Engineer: The target is antibiotic biosynthesis monooxygenase from Actinomycetes: MTSKDTVAVLIEIHANAGQERQARDALLHAIQTSDKPGLVSSTEYEDLDDSGAFYAVQVWESEDAFHAHMKDAAENGMNEAIKVLREPPKTAVLRALG

The starting nanobody is: EVQLVESGGGLVKPGGSLRLSCAASFFTFSYRAMAWFRQAPGKEREFVSAISAHGSTEYADSVKGRFTISRDNAKNSLYLQMNSLRAEDTAVYYCAAGGGARLYPQDHLYGVWGQGTLVTVSS

Structure prediction before any mutation:
Amino acid sequence: MTSKDTVAVLIEIHANAGQERQARDALLHAIQTSDKPGLVSSTEYEDLDDSGAFYAVQVWESEDAFHAHMKDAAENGMNEAIKVLREPPKTAVLRALG
Amino acid sequence: EVQLVESGGGLVKPGGSLRLSCAASFFTFSYRAMAWFRQAPGKEREFVSAISAHGSTEYADSVKGRFTISRDNAKNSLYLQMNSLRAEDTAVYYCAAGGGARLYPQDHLYGVWGQGTLVTVSS
């Protein structure tokens, strides 16, 4: 597998007012609780100017690996995190420019 | 609260038309791919049509030329114009929202779903 096959996934979430800790914990828990075949790295961030905003940057070996993960997440009830968010998670699937 | 709410289903004769609507409760509607899926009784949910955040569209072969997907970002709404309806189009139709701008025909790549609206095509 070459570096051209890898994708980055930028994930952005926004908590409901008063549920910032729950949203943060949900993001961190989702990253830590299961084997994720094809995940190369995942780093989570909080927005320094908006206490309700959180981000993750994930690197996957391929877009297919990321899509397989999304299928597993849907089957295992990953949607519980949406209850503490004011909008669905926003994602971008990205290729490195260099 | 994150919601998608479909409307416009009903009973229609073969050859007739219906227009489905889906209202989104979230302001990031315009950044997201949106899709219609359907499920007939006893069958698996199947892809009908999708529209990317940028207006590109895809249709299942069974509906091409008869159905038209569209969106109105100012109204946070998704639409499906269904013409030349057939008995096999009878199903519950679901609206779904993606996390990103790209459309997909696979249902598991959409994270938010409506409760569905029933379309019955019957003589």
């Amino acid at each position: 597998m070459t570096s051209k096959d890898t994708v980055a996934v930028l994930i952005e979430i926004h908590a409901n007012a008063g549920q910032e800790r729950q949203a943060r914990d949900a993001l961190l828990h989702a990253i830590q609780t299961s084997d994720k075949p094809g995940l190369v790295s995942s780093t989570e961030y909080e927005d320094l100017d908006d206490s309700g905003a959180f981000y993750a940057v994930q690197v996957w070996e391929s877009e297919d690996a990321f899509h397989a993960h999304m299928k597993d997440a849907a089957e295992n009830g990953m949607n519980e995190a949406i209850k503490v968010l004011r909008e669905p998670p926003k994602t971008a699937v990205l290729r490195a420019l260099g | 609260e994150v919601q998608l709410v479909e409307s416009g289903g009903g009973l229609v004769k073969p050859g007739g038309s219906l227009r489905l609507s889906c209202a989104a409760s979230f302001f990031t509607f315009s950044y997201r791919a949106m899709a219609w899926f359907r499920q007939a009784p006893g069958k698996e949910r199947e892809f009908v049509s999708a529209i990317s955040a940028h207006g590109s569209t895809e249709y299942a072969d069974s509906v091409k030329g008869r159905f038209t997907i569209s969106r109105d970002n100012a109204k946070n709404s998704l639409y499906l114009q269904m013409n030349s309806l057939r008995a096999e189009d009878t199903a519950v139709y679901y609206c779904a929202a993606g996390g990103g701008a790209r459309l997909y025909p696979q249902d598991h790549l959409y994270g938010v779903w409506g409760q569905g609206t029933l379309v019955t095509v019957s003589s």

Analyst: All structures and binding effects here are model predictions, so none should be taken as an experimental finding.

Engineer: Numbering each chain sequentially, would glutamine in place of the binder's Tyr104, in CDR3, likely compromise its hold on the target?

Analyst: Yes, the predicted hold is weaker than that of the starting design, which remains our reference. Tyr104 hydrogen-bonds to the target's Glu63 and rests against His67 on the same helix. The glutamine variant has no reliable pose, so what its side chain does instead is unclear.

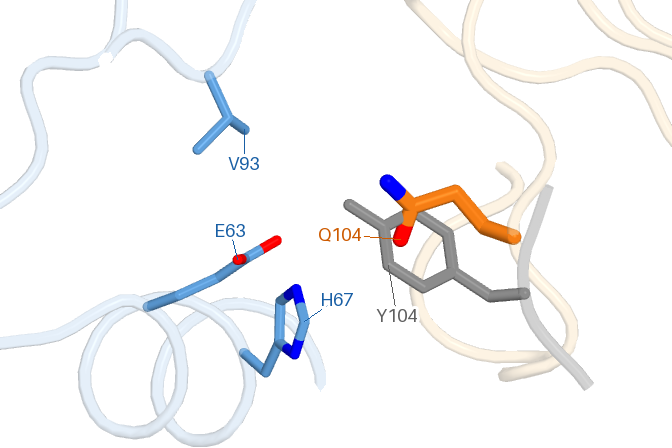
Glutamine in place of Tyr104, with the old side chain gray, the new one orange, and target residues Glu63, His67 and Val93 blue. Each close-up shows one of several predicted models, with close polar atoms joined by dashes; the description keeps to bonds found in a majority of the models.

Engineer: Could tryptophan in place of Thr28, in CDR1, cost the binder some of its grip?

Analyst: Yes, the modelled grip loosens greatly. The small threonine lies against Glu87 in a target loop. A bulky indole may not fit there, though that is only an inference, since this variant cannot be placed with confidence.

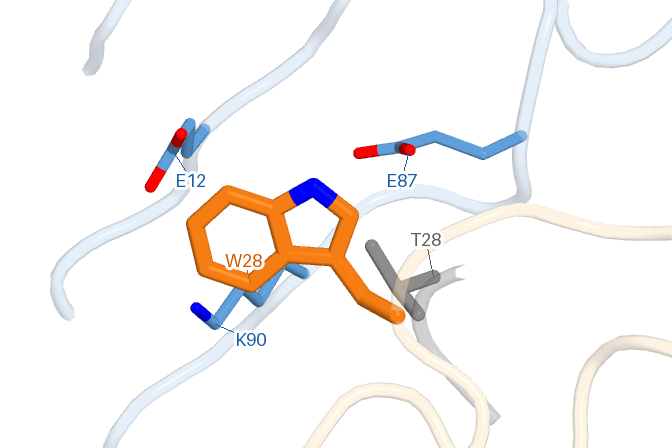
Tryptophan in place of Thr28, laid onto the reference pose, with target residues Glu12, Glu87 and Lys90.

Engineer: Is the effect on affinity of glycine in place of Phe26, also in CDR1, positive, negative, or null?

Analyst: Strongly negative, by prediction. The phenyl ring covers the target's Glu87 and Pro88, and glycine has no side chain to do that job. Lost packing is a plausible cause, but the variant's pose is uncertain.

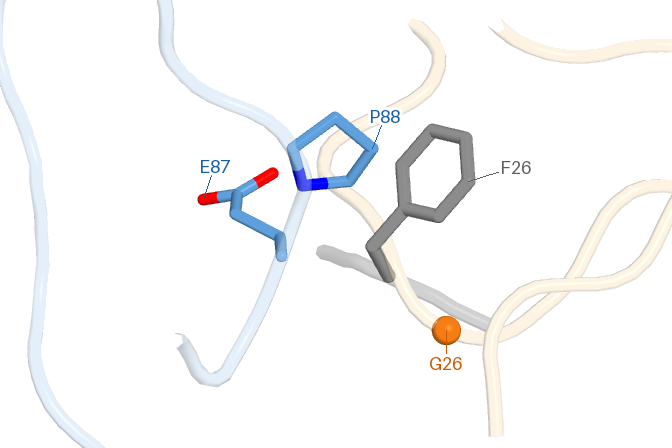
Glycine in place of Phe26, with target residues Glu87 and Pro88.

Engineer: Would tyrosine in place of His108, in CDR3, likely compromise the binder's hold?

Analyst: Unlikely; the predicted hold tightens greatly, and this variant becomes the reference. Histidine sits against Met70 and Lys71 on the target helix, and so does tyrosine, so the contacts alone don't explain the gain. The larger ring may better cover the methionine and the hydrocarbon stretch of the lysine.

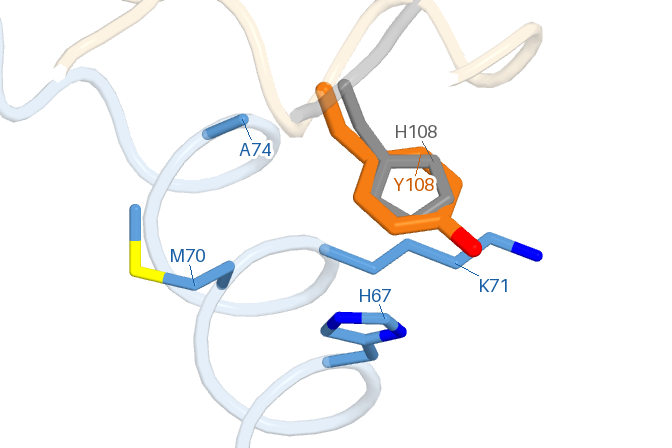
Tyrosine in place of His108, with target residues His67, Met70, Lys71 and Ala74.

Engineer: With Tyr108 carried forward, could isoleucine in place of Gly100, in CDR3, cost the binder some grip?

Analyst: Yes, the computed grip loosens sharply. Gly100 only grazes the target's Thr91, and the isoleucine variant has no dependable pose. A branched side chain might crowd the target strand, or prevent a backbone shape that glycine adopts easily.

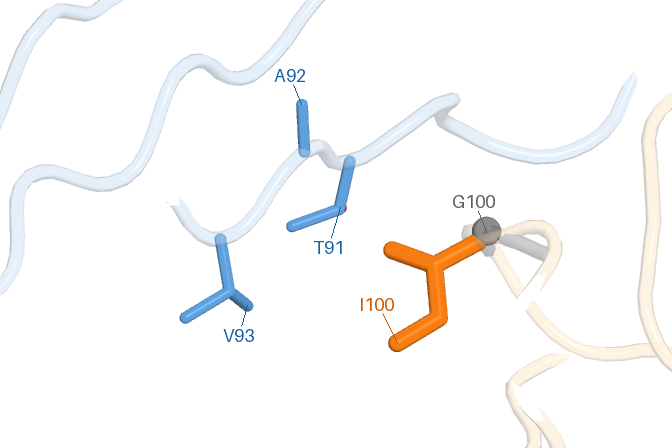
Isoleucine in place of Gly100, with target residues Thr91, Ala92 and Val93.

Engineer: On this reference, is the effect of glycine in place of Phe26 positive, negative, or null?

Analyst: Negative for predicted affinity. Here the ring rests on the target's Pro88, while glycine merely brushes Arg86 and Glu87. The binder's Phe27 gains packing on target Glu87, its Arg32 a salt bridge to that residue, and its Tyr31 a hydrogen bond to the target's Thr91 backbone. These apparently cannot offset the missing ring and the packing lost by the binder's Val2 and Thr28.

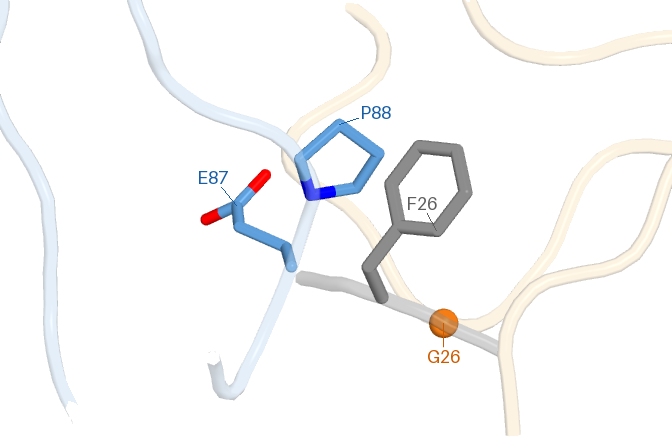
Glycine in place of Phe26, with target residues Glu87 and Pro88.

Engineer: Would histidine in place of Phe26 likely compromise the hold?

Analyst: Yes, it is expected to weaken. Histidine gives up the packing on target Pro88 and only skims Arg86 and Glu87. Its neighbours gain the same contacts as with glycine, while the binder's Val2 leaves target Ile82. A smaller, more polar ring seems a poor substitute for phenylalanine against proline.

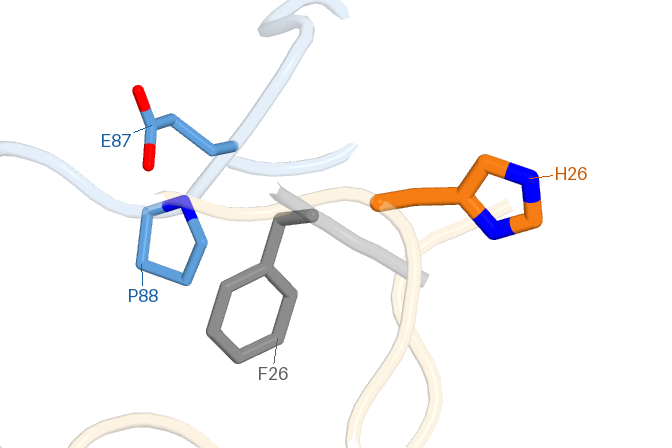
Histidine in place of Phe26, with target residues Glu87 and Pro88.

Engineer: Could glutamine in place of Tyr104 cost the binder grip now that it carries Tyr108?

Analyst: Yes, the predicted grip loosens a great deal. Glutamine loses tyrosine's hydrogen bond to the target's Glu63 and hardly reaches His67. An amide can donate hydrogen bonds, but it does not take over here, and no new contact appears elsewhere.

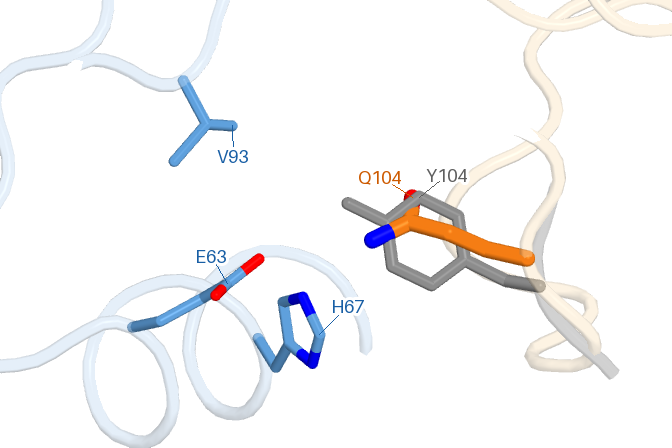
Glutamine in place of Tyr104, with target residues Glu63, His67 and Val93.

Engineer: Is the effect on affinity of leucine in place of Gly111, in CDR3, positive, negative, or null?

Analyst: Positive in the predictions, making this the new reference. Glycine has only glancing contact with the target's Asn79 and Ile82, whereas leucine settles against Pro89, a suitable nonpolar partner. The backbone of the binder's Gly100 also gains a hydrogen bond to target Thr91. Together these seem to outweigh the binder's Tyr108 losing contact with target Met70.

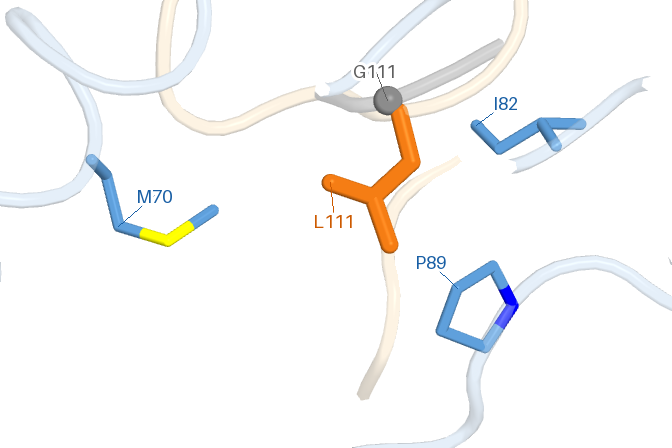
Leucine in place of Gly111, with target residues Met70, Ile82 and Pro89.

Engineer: Keeping Leu111, would asparagine in place of Tyr104 likely compromise the binder's hold?

Analyst: Unlikely; the modelled hold stays about the same, and the reference keeps tyrosine. Like glutamine, asparagine loses the bond to target Glu63 and scarcely meets His67. This time, however, the binder's Tyr108 picks up packing on the target's His67 and Met70, which may compensate. The reference has also changed, so the contrast cannot be assigned to amide length alone.

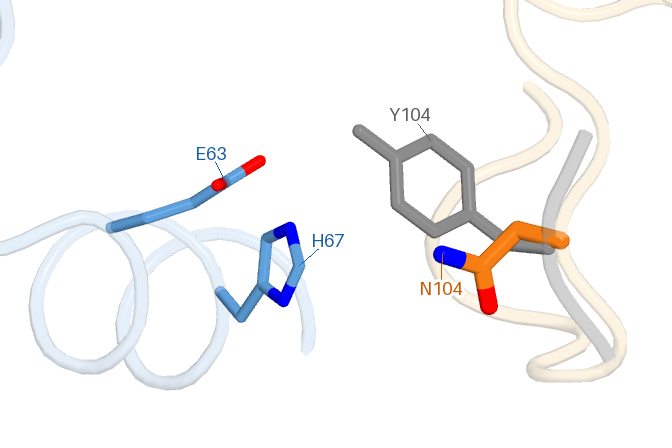
Asparagine in place of Tyr104, with target residues Glu63 and His67.

Engineer: Could serine in place of Gly99, in CDR3, cost the binder some grip?

Analyst: Yes, the computed grip loosens. Gly99 hydrogen-bonds to the target's Thr91, backbone to backbone. Serine keeps that bond and adds packing and a side-chain hydrogen bond there, but the binder's Gly100 loses its own bond to that threonine. The added contacts may come at the price of a less favorable loop shape.

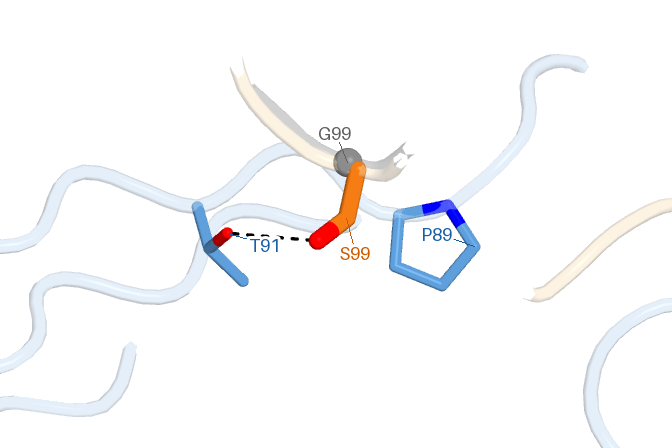
Serine in place of Gly99, with target residues Pro89 and Thr91.

Engineer: Is the effect of threonine in place of Arg32, in CDR1, positive, negative, or null?

Analyst: Negative, with a large fall in predicted affinity. Arginine lies against the target's Pro88 and hydrogen-bonds to the backbone of Pro88 and Pro89. Threonine, probably too short, makes no lasting contact. The binder's Phe27 and Thr28 also lose their hydrogen bonds to target Glu87, although its Tyr108 regains target Met70. This suggests that arginine steadies much of CDR1 against the target loop.

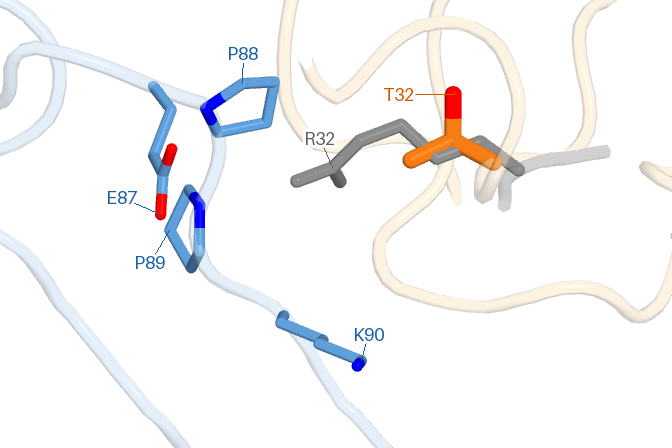
Threonine in place of Arg32, with target residues Glu87, Pro88, Pro89 and Lys90.

Engineer: Would proline in place of Ala101, in CDR3, likely compromise the hold?

Analyst: Unlikely; the hold is predicted to tighten, and this becomes the reference. Alanine has no persistent target contact, and proline only brushes the target's Thr91. The gains lie nearby: the binder's Tyr31 meets target Lys90 and bonds to the Thr91 backbone, while the binder's Gly99 adds a backbone hydrogen bond to that threonine. Proline restricts backbone motion, so it may hold CDR3 in a shape that suits the strand.

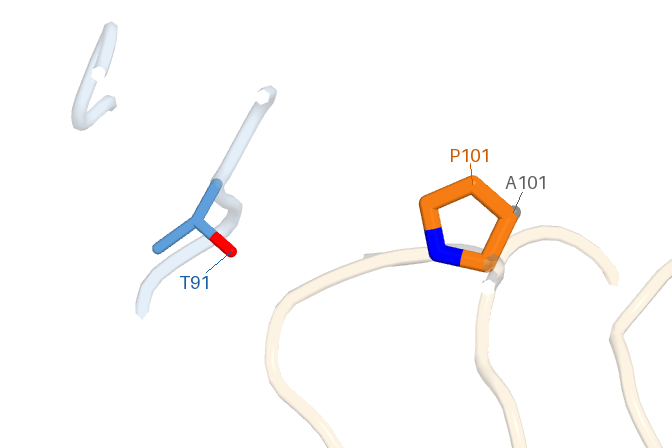
Proline in place of Ala101, with target residue Thr91.

Engineer: With Pro101 retained, could histidine in place of Gly99 cost the binder some grip?

Analyst: No, the expected grip stays about as before, and the reference keeps glycine. Histidine preserves the backbone pairing with target Thr91 and packs against Met70 and Thr91. However, the further bonds from the binder's backbone at positions 99 and 100 to that threonine disappear. The new packing may roughly balance the lost bonding.

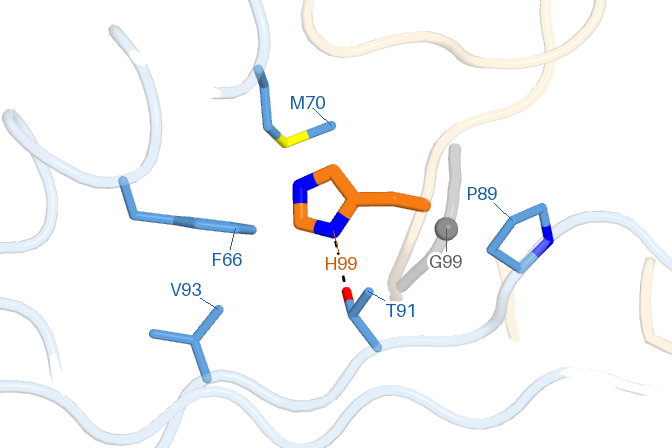
Histidine in place of Gly99, with target residues Phe66, Met70, Pro89, Thr91 and Val93.

Engineer: Is the effect on affinity of arginine in place of Gly99 positive, negative, or null?

Analyst: Strongly negative, as modelled. Arginine meets the target's Met70 and Thr91 as histidine does, keeping and losing the same hydrogen bonds. The binder's Val2 also parts from target Arg86, but the contacts hardly explain so large a gap. One possibility is that a long, charged side chain is costly to shield from water beside methionine.

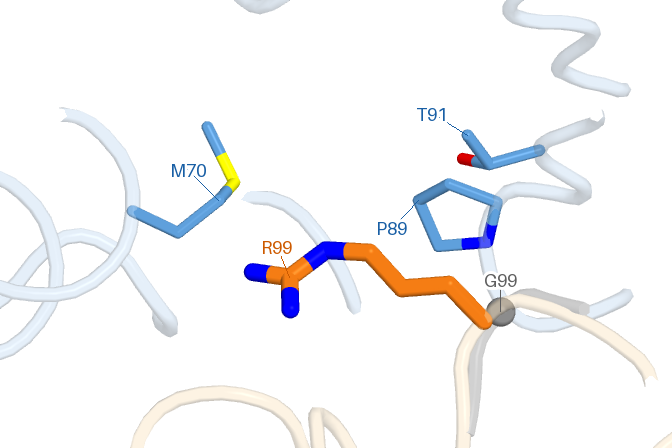
Arginine in place of Gly99, with target residues Met70, Pro89 and Thr91.

Engineer: Would glycine in place of Leu109, in CDR3, likely compromise the hold?

Analyst: Yes, the predicted hold weakens. Leucine lies against His67 and Met70 on the target helix, while glycine keeps only a faint contact with Met70. Farther off, the binder's Val2 leaves target Arg86, and its Phe27 and Thr28 lose backbone bonds to target Glu87. Leucine's nonpolar bulk may help seat the whole binder.

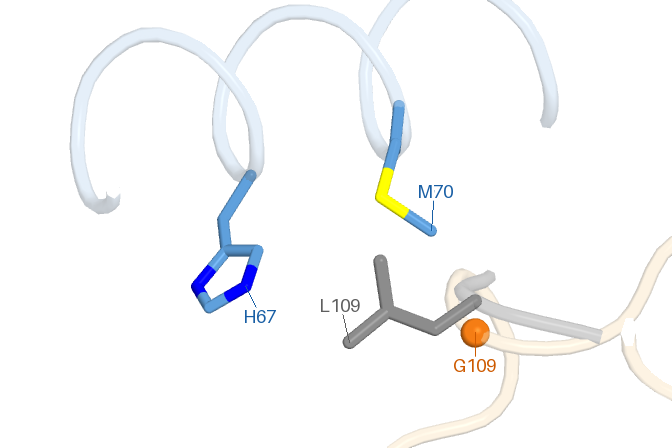
Glycine in place of Leu109, with target residues His67 and Met70.

Engineer: Could glutamate in place of Tyr108 cost the binder some grip?

Analyst: Yes, the computed grip loosens. Both side chains rest against the target's Lys71, and glutamate forms no salt bridge with it despite the opposite charge. The contacts leave the loss unexplained, but a broad, uncharged ring seems to suit this spot better than either histidine or a carboxylate.

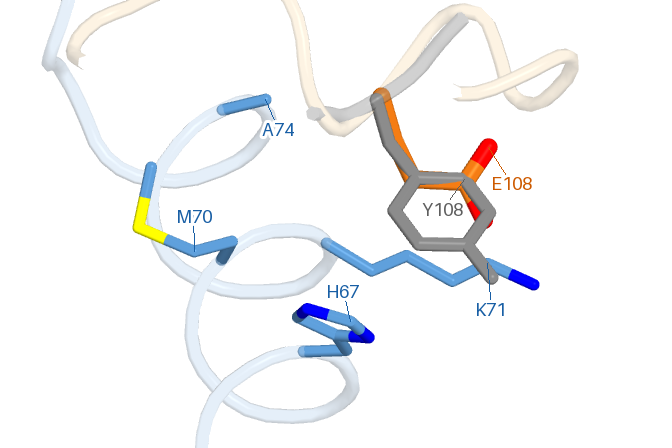
Glutamate in place of Tyr108, with target residues His67, Met70, Lys71 and Ala74.

Engineer: Which variant ranks best overall?

Analyst: The one with tyrosine in place of His108, leucine in place of Gly111 and proline in place of Ala101. Its predicted binding is far better than the starting design's, and its interface is modelled with confidence.

Its sequence is: EVQLVESGGGLVKPGGSLRLSCAASFFTFSYRAMAWFRQAPGKEREFVSAISAHGSTEYADSVKGRFTISRDNAKNSLYLQMNSLRAEDTAVYYCAAGGGPRLYPQDYLYLVWGQGTLVTVSS

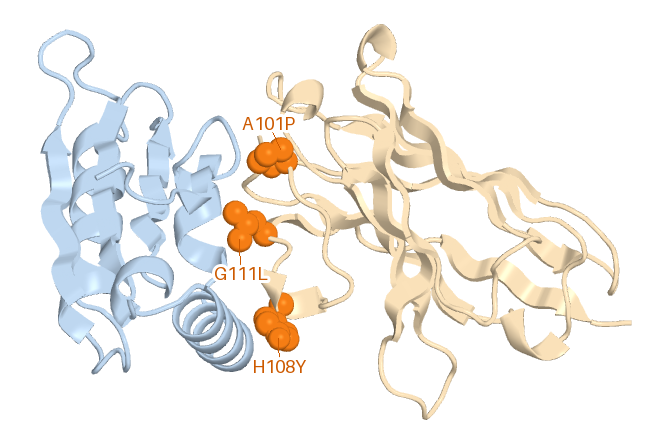
The whole final complex, with the target pale blue, the binder pale orange, and side chains that differ from the start as orange spheres.

Engineer: What does this target want from a binder?

Analyst: Along the target loop from Glu87 to Pro89, the predictions favor nonpolar cover from the binder's Val2, Phe26, Leu111 and Val112, a small threonine at 28, and a long arginine at 32 that reaches the backbone. They disfavor glycine or histidine at 26, tryptophan at 28 and threonine at 32.

Beside the target strand at Thr91, they favor backbone hydrogen bonding through the binder's Gly99 and Gly100, supported by Pro101 and Tyr31. Histidine is tolerated at 99, but serine or arginine there and isoleucine at 100 are best avoided. Extra side-chain contacts here do not necessarily improve predicted binding.

On the target helix from Glu63 to Lys71, they favor an aromatic tyrosine at binder position 108 over histidine or glutamate, and a nonpolar leucine at 109 over glycine. The binder's Arg102 forms a salt bridge with target Glu63, though no variant tests its worth. At binder position 104, asparagine is tolerated in a variant carrying Leu111, but the predictions favor keeping tyrosine, with its ring and hydroxyl, over changing to glutamine.